Client: The target is Wag31, a cell wall synthesis protein from Mycobacteriaceae.

Target sequence: MGRILTAEQVSDAAFAKPPRGKFGYNEDEVDAFLDLVETALRYPTGRTLTPEDVRNAAFSDPPRGERGYNRDEVDAFLNLLEEEIRRRVTGIPRNTQPARPWNR

Starting nanobody, numbered sequentially along the chain: QVQLQESGGGLVQAGGSLRLSCVASGRPLTTNAMVWFRQAPGKERKFVAAIFRSITDPAESVKGRFTISRDNAKNTVHLQMNSLKPEDTAVYYCHSTNRKIGREYWGKGTQVTVSS

Co-folded model of the target and the binder:
């Protein structure tokens, strides 16, 4: 099994400020989206959140006077989340064989 | 200080509808995720539906029957429950978190009873 991303790791996620001269993502919006994903990971049975929901997530610029979260760090974390949601929703890893042999 | 207040529960016949509301105070819901859970007597608390902006995530068991939505002007989240079944009988709770300080917020719950 590949890397497992847990609800606890989402809860503990932290992001740096953006580089000087660049805007980050709105912090409250990122935090709220991560709360949605954390809930999906913590209560996984029968959920309908999709990898596409994660891939298509979009965040506004921060409000005036705020720098926001580093976009590259958020995007990298979202890529990990998309992969994790895909594994849980489909139950079929990318390398699944027709007979579903796990590691052979 | 964040407070969540549910309303709209009651007794309804199977096949009927109810609309639950969750009003938040002390924190705006416009940029936050909100979650509905339910708990039947003697059972563990179960996820019902979540919403963040335009993304909704209903449990498979309620998909097509329940619709979660939000009213940003009133800082309120709604759960429209249609085609109700006796197995939907539970106390319904709304839930939110503040990730920055690691706090969870739960309402006191609203009872939904679906009679056969």
């Amino acid at each position: 099994m590949g890397r497992i991303l847990t609800a606890e790791q989402v809860s503990d996620a932290a992001f740096a400020k953006p580089p000087r001269g660049k805007f980050g993502y709105n912090e409250d919006e990122v935090d709220a989206f991560l709360d949605l994903v954390e809930t999906a990971l913590r209560y996984p049975t029968g959920r309908t959140l999709t990898p596409e929901d994660v891939r298509n997530a979009a965040f506004s610029d921060p409000p005036r006077g705020e720098r926001g979260y580093n976009r590259d760090e958020v995007d990298a974390f979202l890529n990990l989340l998309e992969e994790e949601i895909r594994r849980r929703v489909t139950g079929i890893p990318r390398n699944t064989q027709p007979a579903r042999p796990w590691n052979r | 200080q964040v407070q969540l207040q549910e309303s709209g529960g009651g007794l309804v016949q199977a096949g009927g509808s109810l609309r639950l509301s969750c009003v938040a105070s002390g924190r705006p819901l416009t940029t936050n995720a909100m979650v509905w859970f339910r708990q039947a007597p003697g059972k563990e608390r179960k996820f019902v539906a979540a919403i963040f902006r335009s993304i909704t995530d209903p449990a498979e068991s309620v998909k097509g029957r329940f619709t979660i939505s939000r009213d940003n002007a009133k800082n309120t989240v709604h759960l429209q429950m249609n085609s109700l079944k006796p197995e939907d009988t539970a106390v319904y709770y709304c839930h939110s978190t503040n990730r920055k300080i690691g706090r969870e917020y739960w309402g006191k719950g609203t009872q939904v009873t679906v009679s056969s």

Consultant: All structures and binding outcomes here are computed predictions, not laboratory measurements.

Client: What does I55L/D57I do in the nanobody's CDR2?

Consultant: Predicted binding is weaker. In the parent sequence, I55 rests against target F33, L36 and D53, while D57 forms a salt bridge with target R47 and hydrogen bonds to T48 and L49. The variant has no reliable modelled pose, so I cannot tell which swap is responsible.

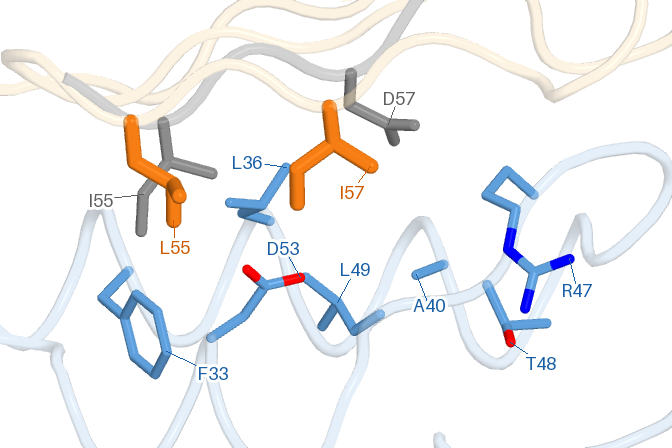
I55L/D57I near target F33, L36, R47, T48 and L49, with old side chains gray, new ones orange and target residues blue. Throughout, dashed lines are the polar contacts of just the one model drawn; the discussion ignores those that don't recur across predictions.

Client: What about N98→D in CDR3?

Consultant: It is expected to hurt. N98 has no stable contact with the target, and the variant cannot be placed with confidence. The added negative charge may be unwelcome near an acidic target surface, but the contacts don't establish that.

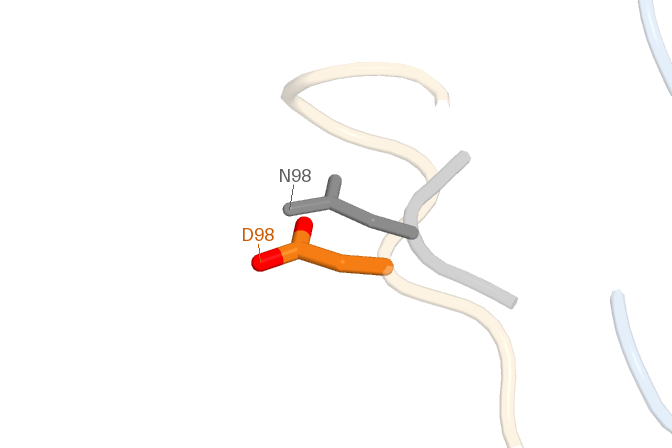
N98→D, with no target residue close enough to draw.

Client: And D57→I/P58→G?

Consultant: Predicted binding is much stronger, and this becomes the parent sequence. I57 gives up the salt bridge and packs against target L36, T39, A40, R47 and T48. Where P58 bonded to target T48, G58 makes backbone-to-backbone hydrogen bonds with G46 and R47. Removing proline frees a backbone NH and may let the loop seat isoleucine in a largely nonpolar patch, though the two swaps' shares cannot be separated.

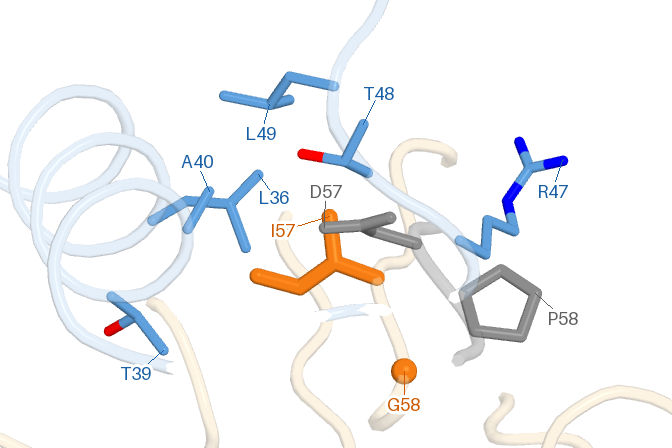
D57→I/P58→G beside target L36, T39, A40, R47, T48 and L49.

Client: Next door, how does T56→Q fare?

Consultant: Predicted binding is essentially unchanged, so T56 stays. Its backbone hydrogen bond to target R47 gives way to a glancing contact from glutamine, while binder I55 picks up target L49. These small changes may cancel.

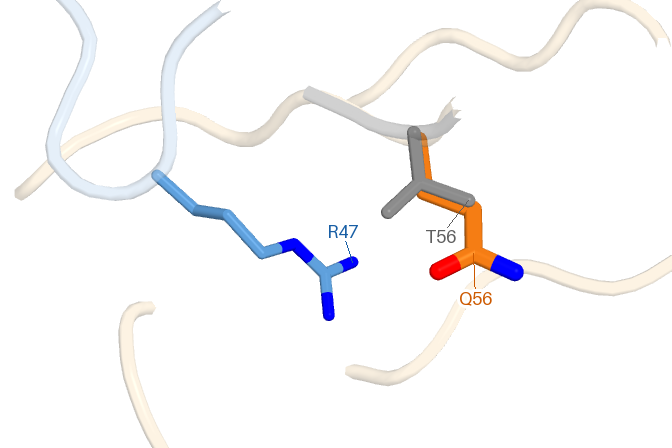
T56→Q beside target R47.

Client: What happens with R27→P in CDR1?

Consultant: The variant is predicted to bind more weakly. R27 only brushes target D28, proline makes no lasting contact, and binder R99 loses its packing on target L34. Losing a positive charge near acidic residues, or stiffening the loop, could be the cause.

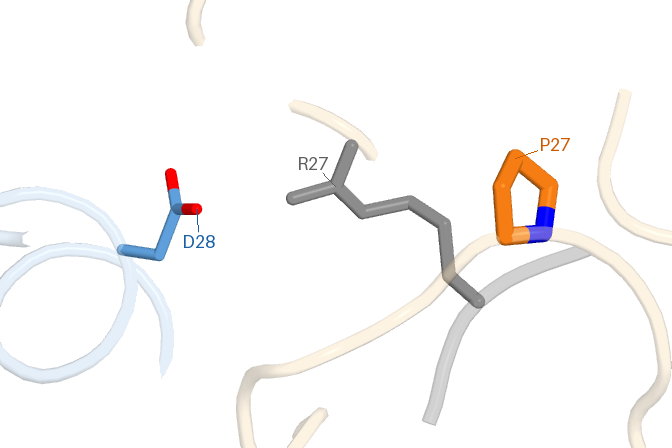
R27→P near target D28.

Client: How about I57→D/G58→Y?

Consultant: Predicted binding is far weaker. D57 restores the salt bridge to target R47 but gives up isoleucine's packing on L36, T39 and A40. The backbone at 58 now bonds to target T48 instead of G46 and R47, and binder F52 loses target L36. Together the swaps seem to restore the starting loop arrangement, whose polar bonds apparently cannot replace the nonpolar packing.

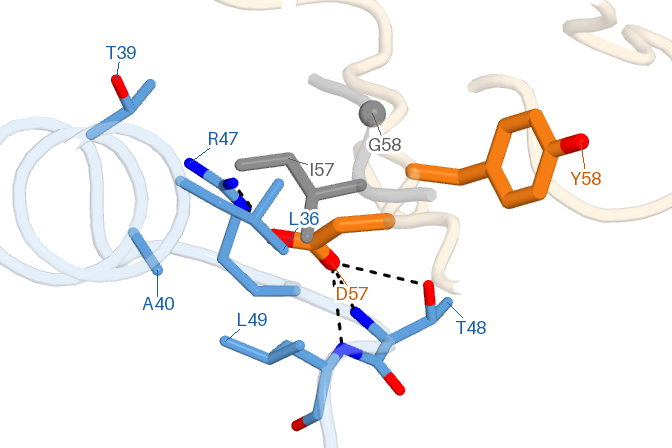
I57→D/G58→Y beside target L36, T39, A40, R47, T48 and L49.

Client: And I57→L?

Consultant: The prediction hardly moves, and I57 is kept. Leucine covers the same target L36, T39, A40 and T48, trading R47 for L49. The patch seems to accept either aliphatic shape.

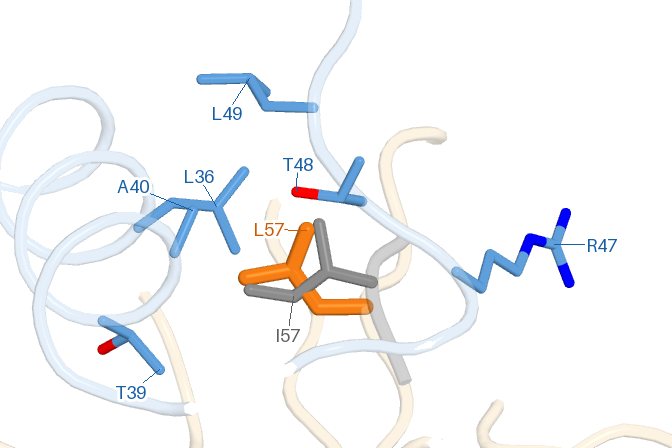
I57→L beside target L36, T39, A40, R47, T48 and L49.

Client: What does R99→A do in CDR3?

Consultant: That swap is expected to hurt. R99 forms salt bridges with target D31 and D35, packs against L34 and hydrogen-bonds to the backbone of V10 and S11. Alanine merely grazes D35. Arginine's reach and charge probably matter because they engage two stretches of the target at once.

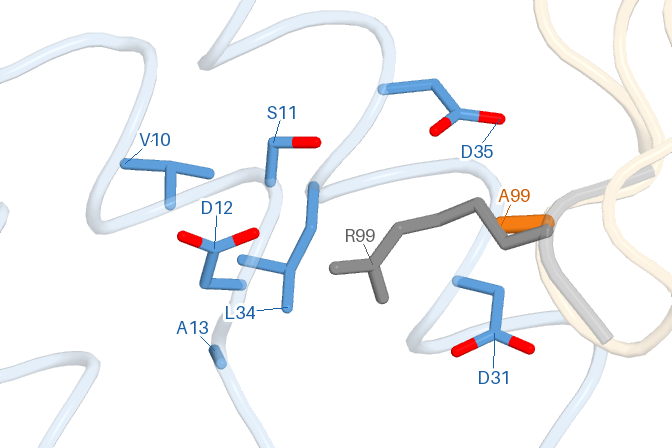
R99→A near target V10, S11, D31, L34 and D35.

Client: What about T31→W/I57→H?

Consultant: The pair weakens predicted binding. In CDR1, W31 leans on target D28, which threonine only skimmed. H57 hydrogen-bonds to target Y43 and T48 and retains A40, but loses L36 and T39, and the backbone bonds from binder 56 and 58 disappear. A polar ring may suit that patch poorly, although tryptophan could share the blame.

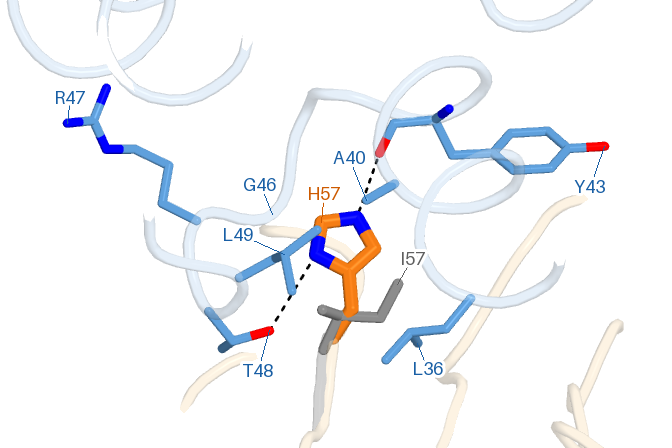
I57→H beside target L36, A40, Y43, G46, R47, T48 and L49.

Client: And A33→T in CDR1?

Consultant: This variant is predicted to bind more tightly and becomes the parent sequence. Alanine hardly reaches target A32, D35 and L36. Threonine packs against D35 and L36 and hydrogen-bonds to the backbone of A32, so it plausibly fills a small gap against the helix. Binder K100 also gains a salt bridge with target D31, while T56 loses its backbone bond to R47.

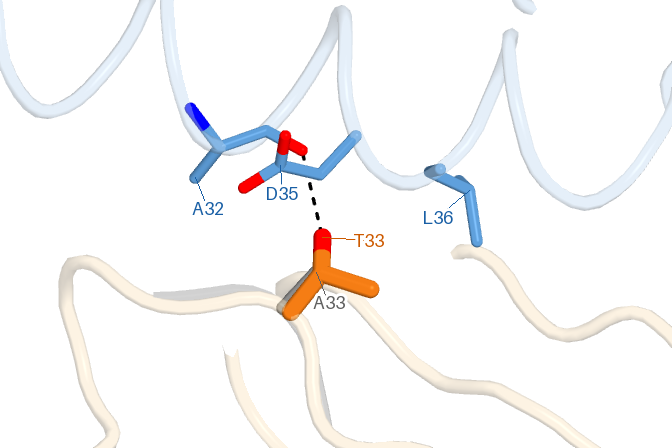
A33→T beside target A32, D35 and L36.

Client: How does V35→Q/K100→Y fare?

Consultant: It is expected to hurt badly. Q35 gains a hydrogen bond to target T39, which valine scarcely reached. But K100 in CDR3 had salt bridges with target E27, D28 and D31, and tyrosine only brushes D31. Binder R99 also loses target V10 and E38. The lost charge is the likelier cause, though neither swap is tested alone.

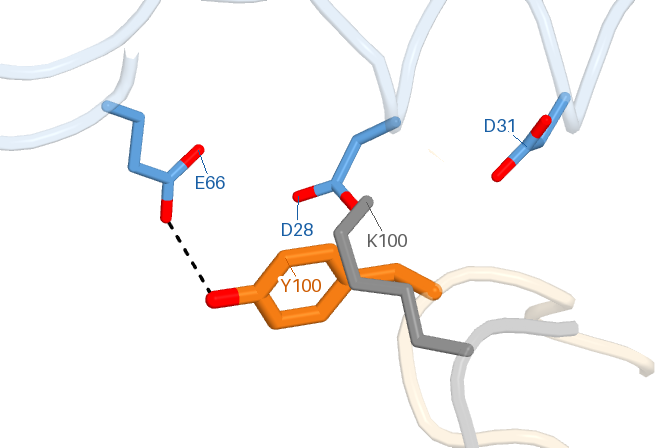
K100→Y near target D28, D31 and E66, with the old binder laid onto the new pose.

Client: What about R53→G in CDR2?

Consultant: Predicted binding is weaker. R53 makes a salt bridge with target E29 and a hydrogen bond to the backbone of A58. Glycine has no side chain to supply either, which probably explains the loss.

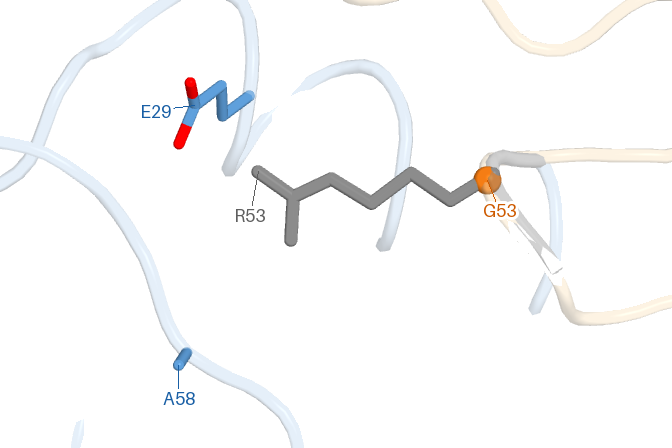
R53→G near target E29 and A58.

Client: And T56→W?

Consultant: It is expected to help, and W56 joins the parent sequence. Threonine hydrogen-bonds to target R47, whereas tryptophan packs against that residue and bonds to it through its own backbone. A broad aromatic ring is a good partner for arginine, which may explain why it helps where glutamine did not. Binder E60 also shifts from target G46 to a backbone bond with P44, and K100 loses its salt bridge with D31.

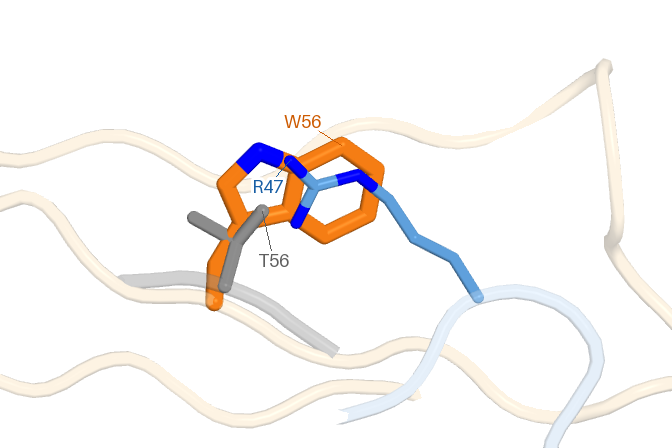
T56→W beside target R47.

Client: What does T31→I/W56→T do?

Consultant: It is predicted to bind more weakly. I31 packs on target D28, which threonine only skimmed, and binder R27 gains a salt bridge there. However, T56 hydrogen-bonds to target R47 without tryptophan's packing, and binder E60 loses P44. Undoing the previous gain could account for the result, leaving I31's own effect uncertain.

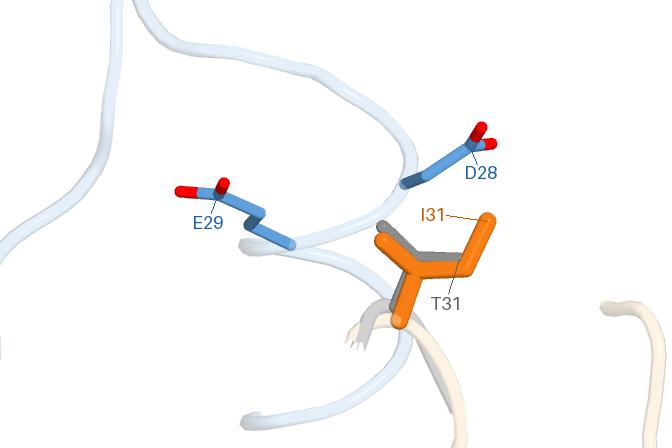
T31→I near target D28 and E29.

Client: How about P28→G/F52→Y?

Consultant: Predicted binding stays about level, and neither swap is kept. Binder position 28 in CDR1 has no steady contact either way. In CDR2, F52 lies against target E29, A32, F33 and L36; tyrosine keeps the last three and hydrogen-bonds to the backbone of E29.

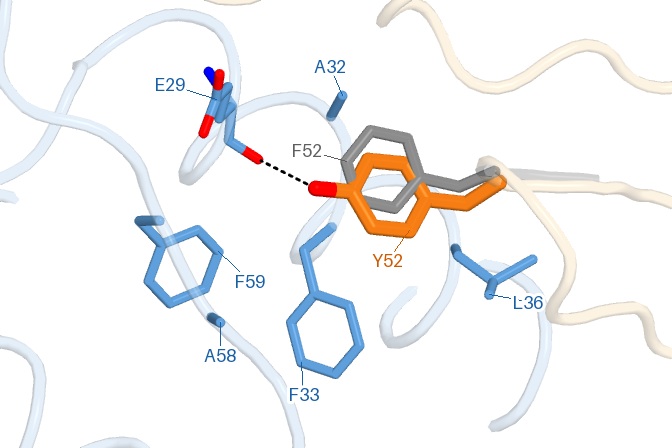
F52→Y, from the paired variant, beside target E29, A32, F33 and L36.

Client: And F52→Y alone?

Consultant: Again there is no real predicted change, so F52 stays. The ring keeps its packing, and the bond to target E29 reappears. That bond may only repay the cost of taking a hydroxyl out of water. The comparison also suggests that P28→G does little.

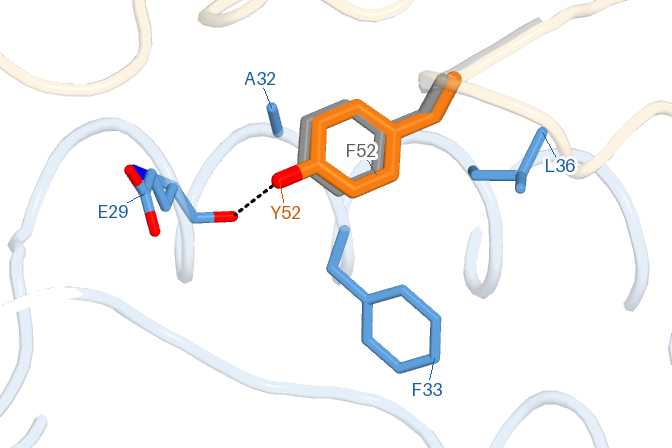
F52→Y beside target E29, A32, F33 and L36.

Client: What happens with T33→W?

Consultant: Predicted binding is much weaker. Tryptophan packs on target A32, D35 and L36, and exchanges threonine's bond to the A32 backbone for one to D35. Those contacts alone don't explain such a drop. My inference is that a space suited to threonine cannot take so large a ring without strain.

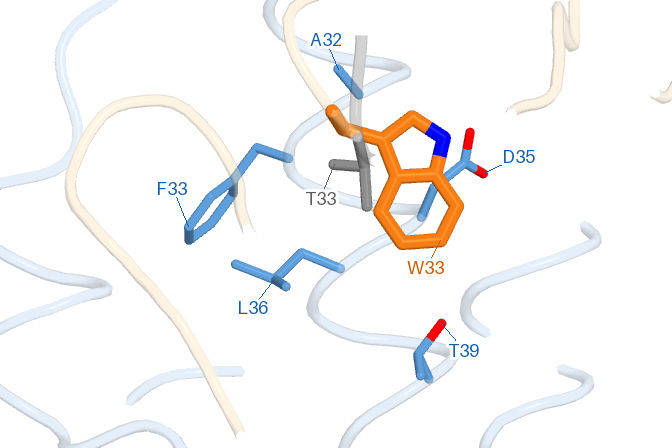
T33→W beside target A32, F33, D35, L36 and T39.

Client: And F52→Y/T97→S?

Consultant: The variant is predicted to bind about as well as the parent sequence, which stands. Y52 behaves as before, and in CDR3 both threonine and serine only graze target D35. The methyl group at 97 appears dispensable.

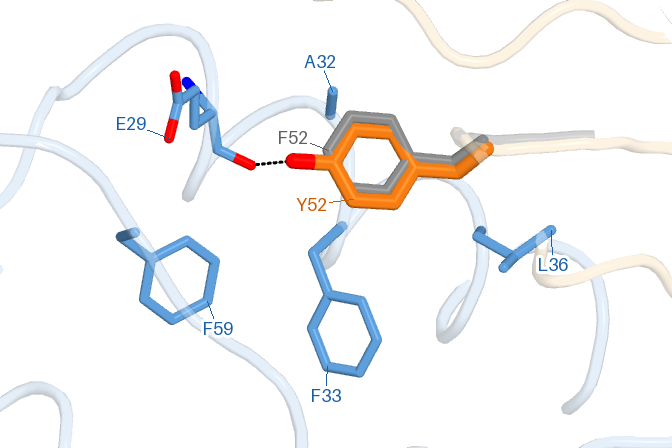
F52→Y, from the variant with T97→S, beside target E29, A32, F33 and L36.

Client: What about G58→D?

Consultant: It makes little predicted difference, and G58 is retained. Aspartate preserves the backbone pairing with target G46 and R47 and adds a bond to the R47 backbone, while binder E60 loses P44. Glycine itself is therefore not required; the pairing seems to be what counts.

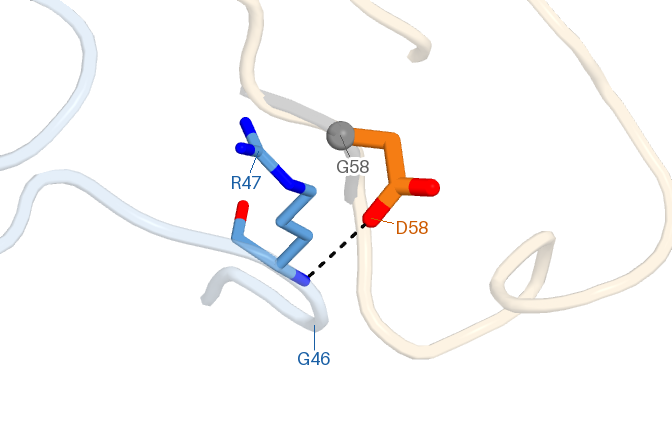
G58→D beside target G46 and R47.

Client: Which design comes out best overall?

Consultant: The one carrying A33→T/T56→W/D57→I/P58→G. It has a confidently modelled interface and is predicted to bind far more tightly than the starting nanobody.

Its sequence is: QVQLQESGGGLVQAGGSLRLSCVASGRPLTTNTMVWFRQAPGKERKFVAAIFRSIWIGAESVKGRFTISRDNAKNTVHLQMNSLKPEDTAVYYCHSTNRKIGREYWGKGTQVTVSS

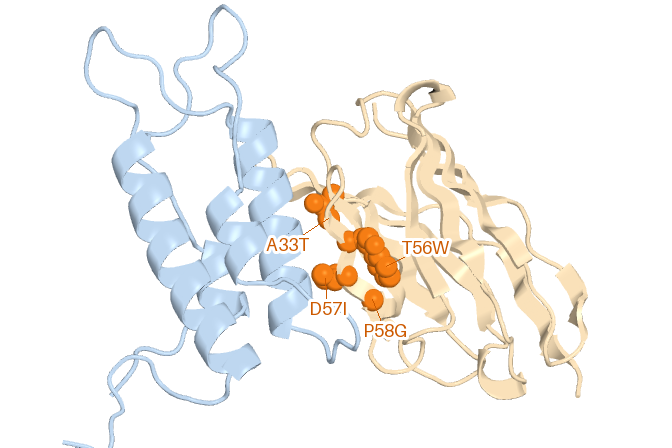
The final complex, with the target pale blue, the binder pale orange and side chains that differ from the start as orange spheres.

Client: What does this target want from a binder?

Consultant: The predictions favor a nonpolar center with positive charges alongside. Binder 57 suits isoleucine or leucine against target L36, T39 and A40, with the backbone at 58 paired to G46 and R47, as glycine or aspartate allows. Tryptophan at binder 56 covers target R47. Against the helix around target A32 and L36, binder 52 takes phenylalanine or tyrosine, and 33 favors the small, hydrogen-bonding threonine. Binder R53, R99 and K100 meet the acidic residues from target E27 to E38.

The predictions argue against removing those charges, placing a bulky ring at 33, or introducing proline at 27 or aspartate at 98. Polar residues at 57 and proline at 58 also look unfavorable, although that evidence comes from paired swaps.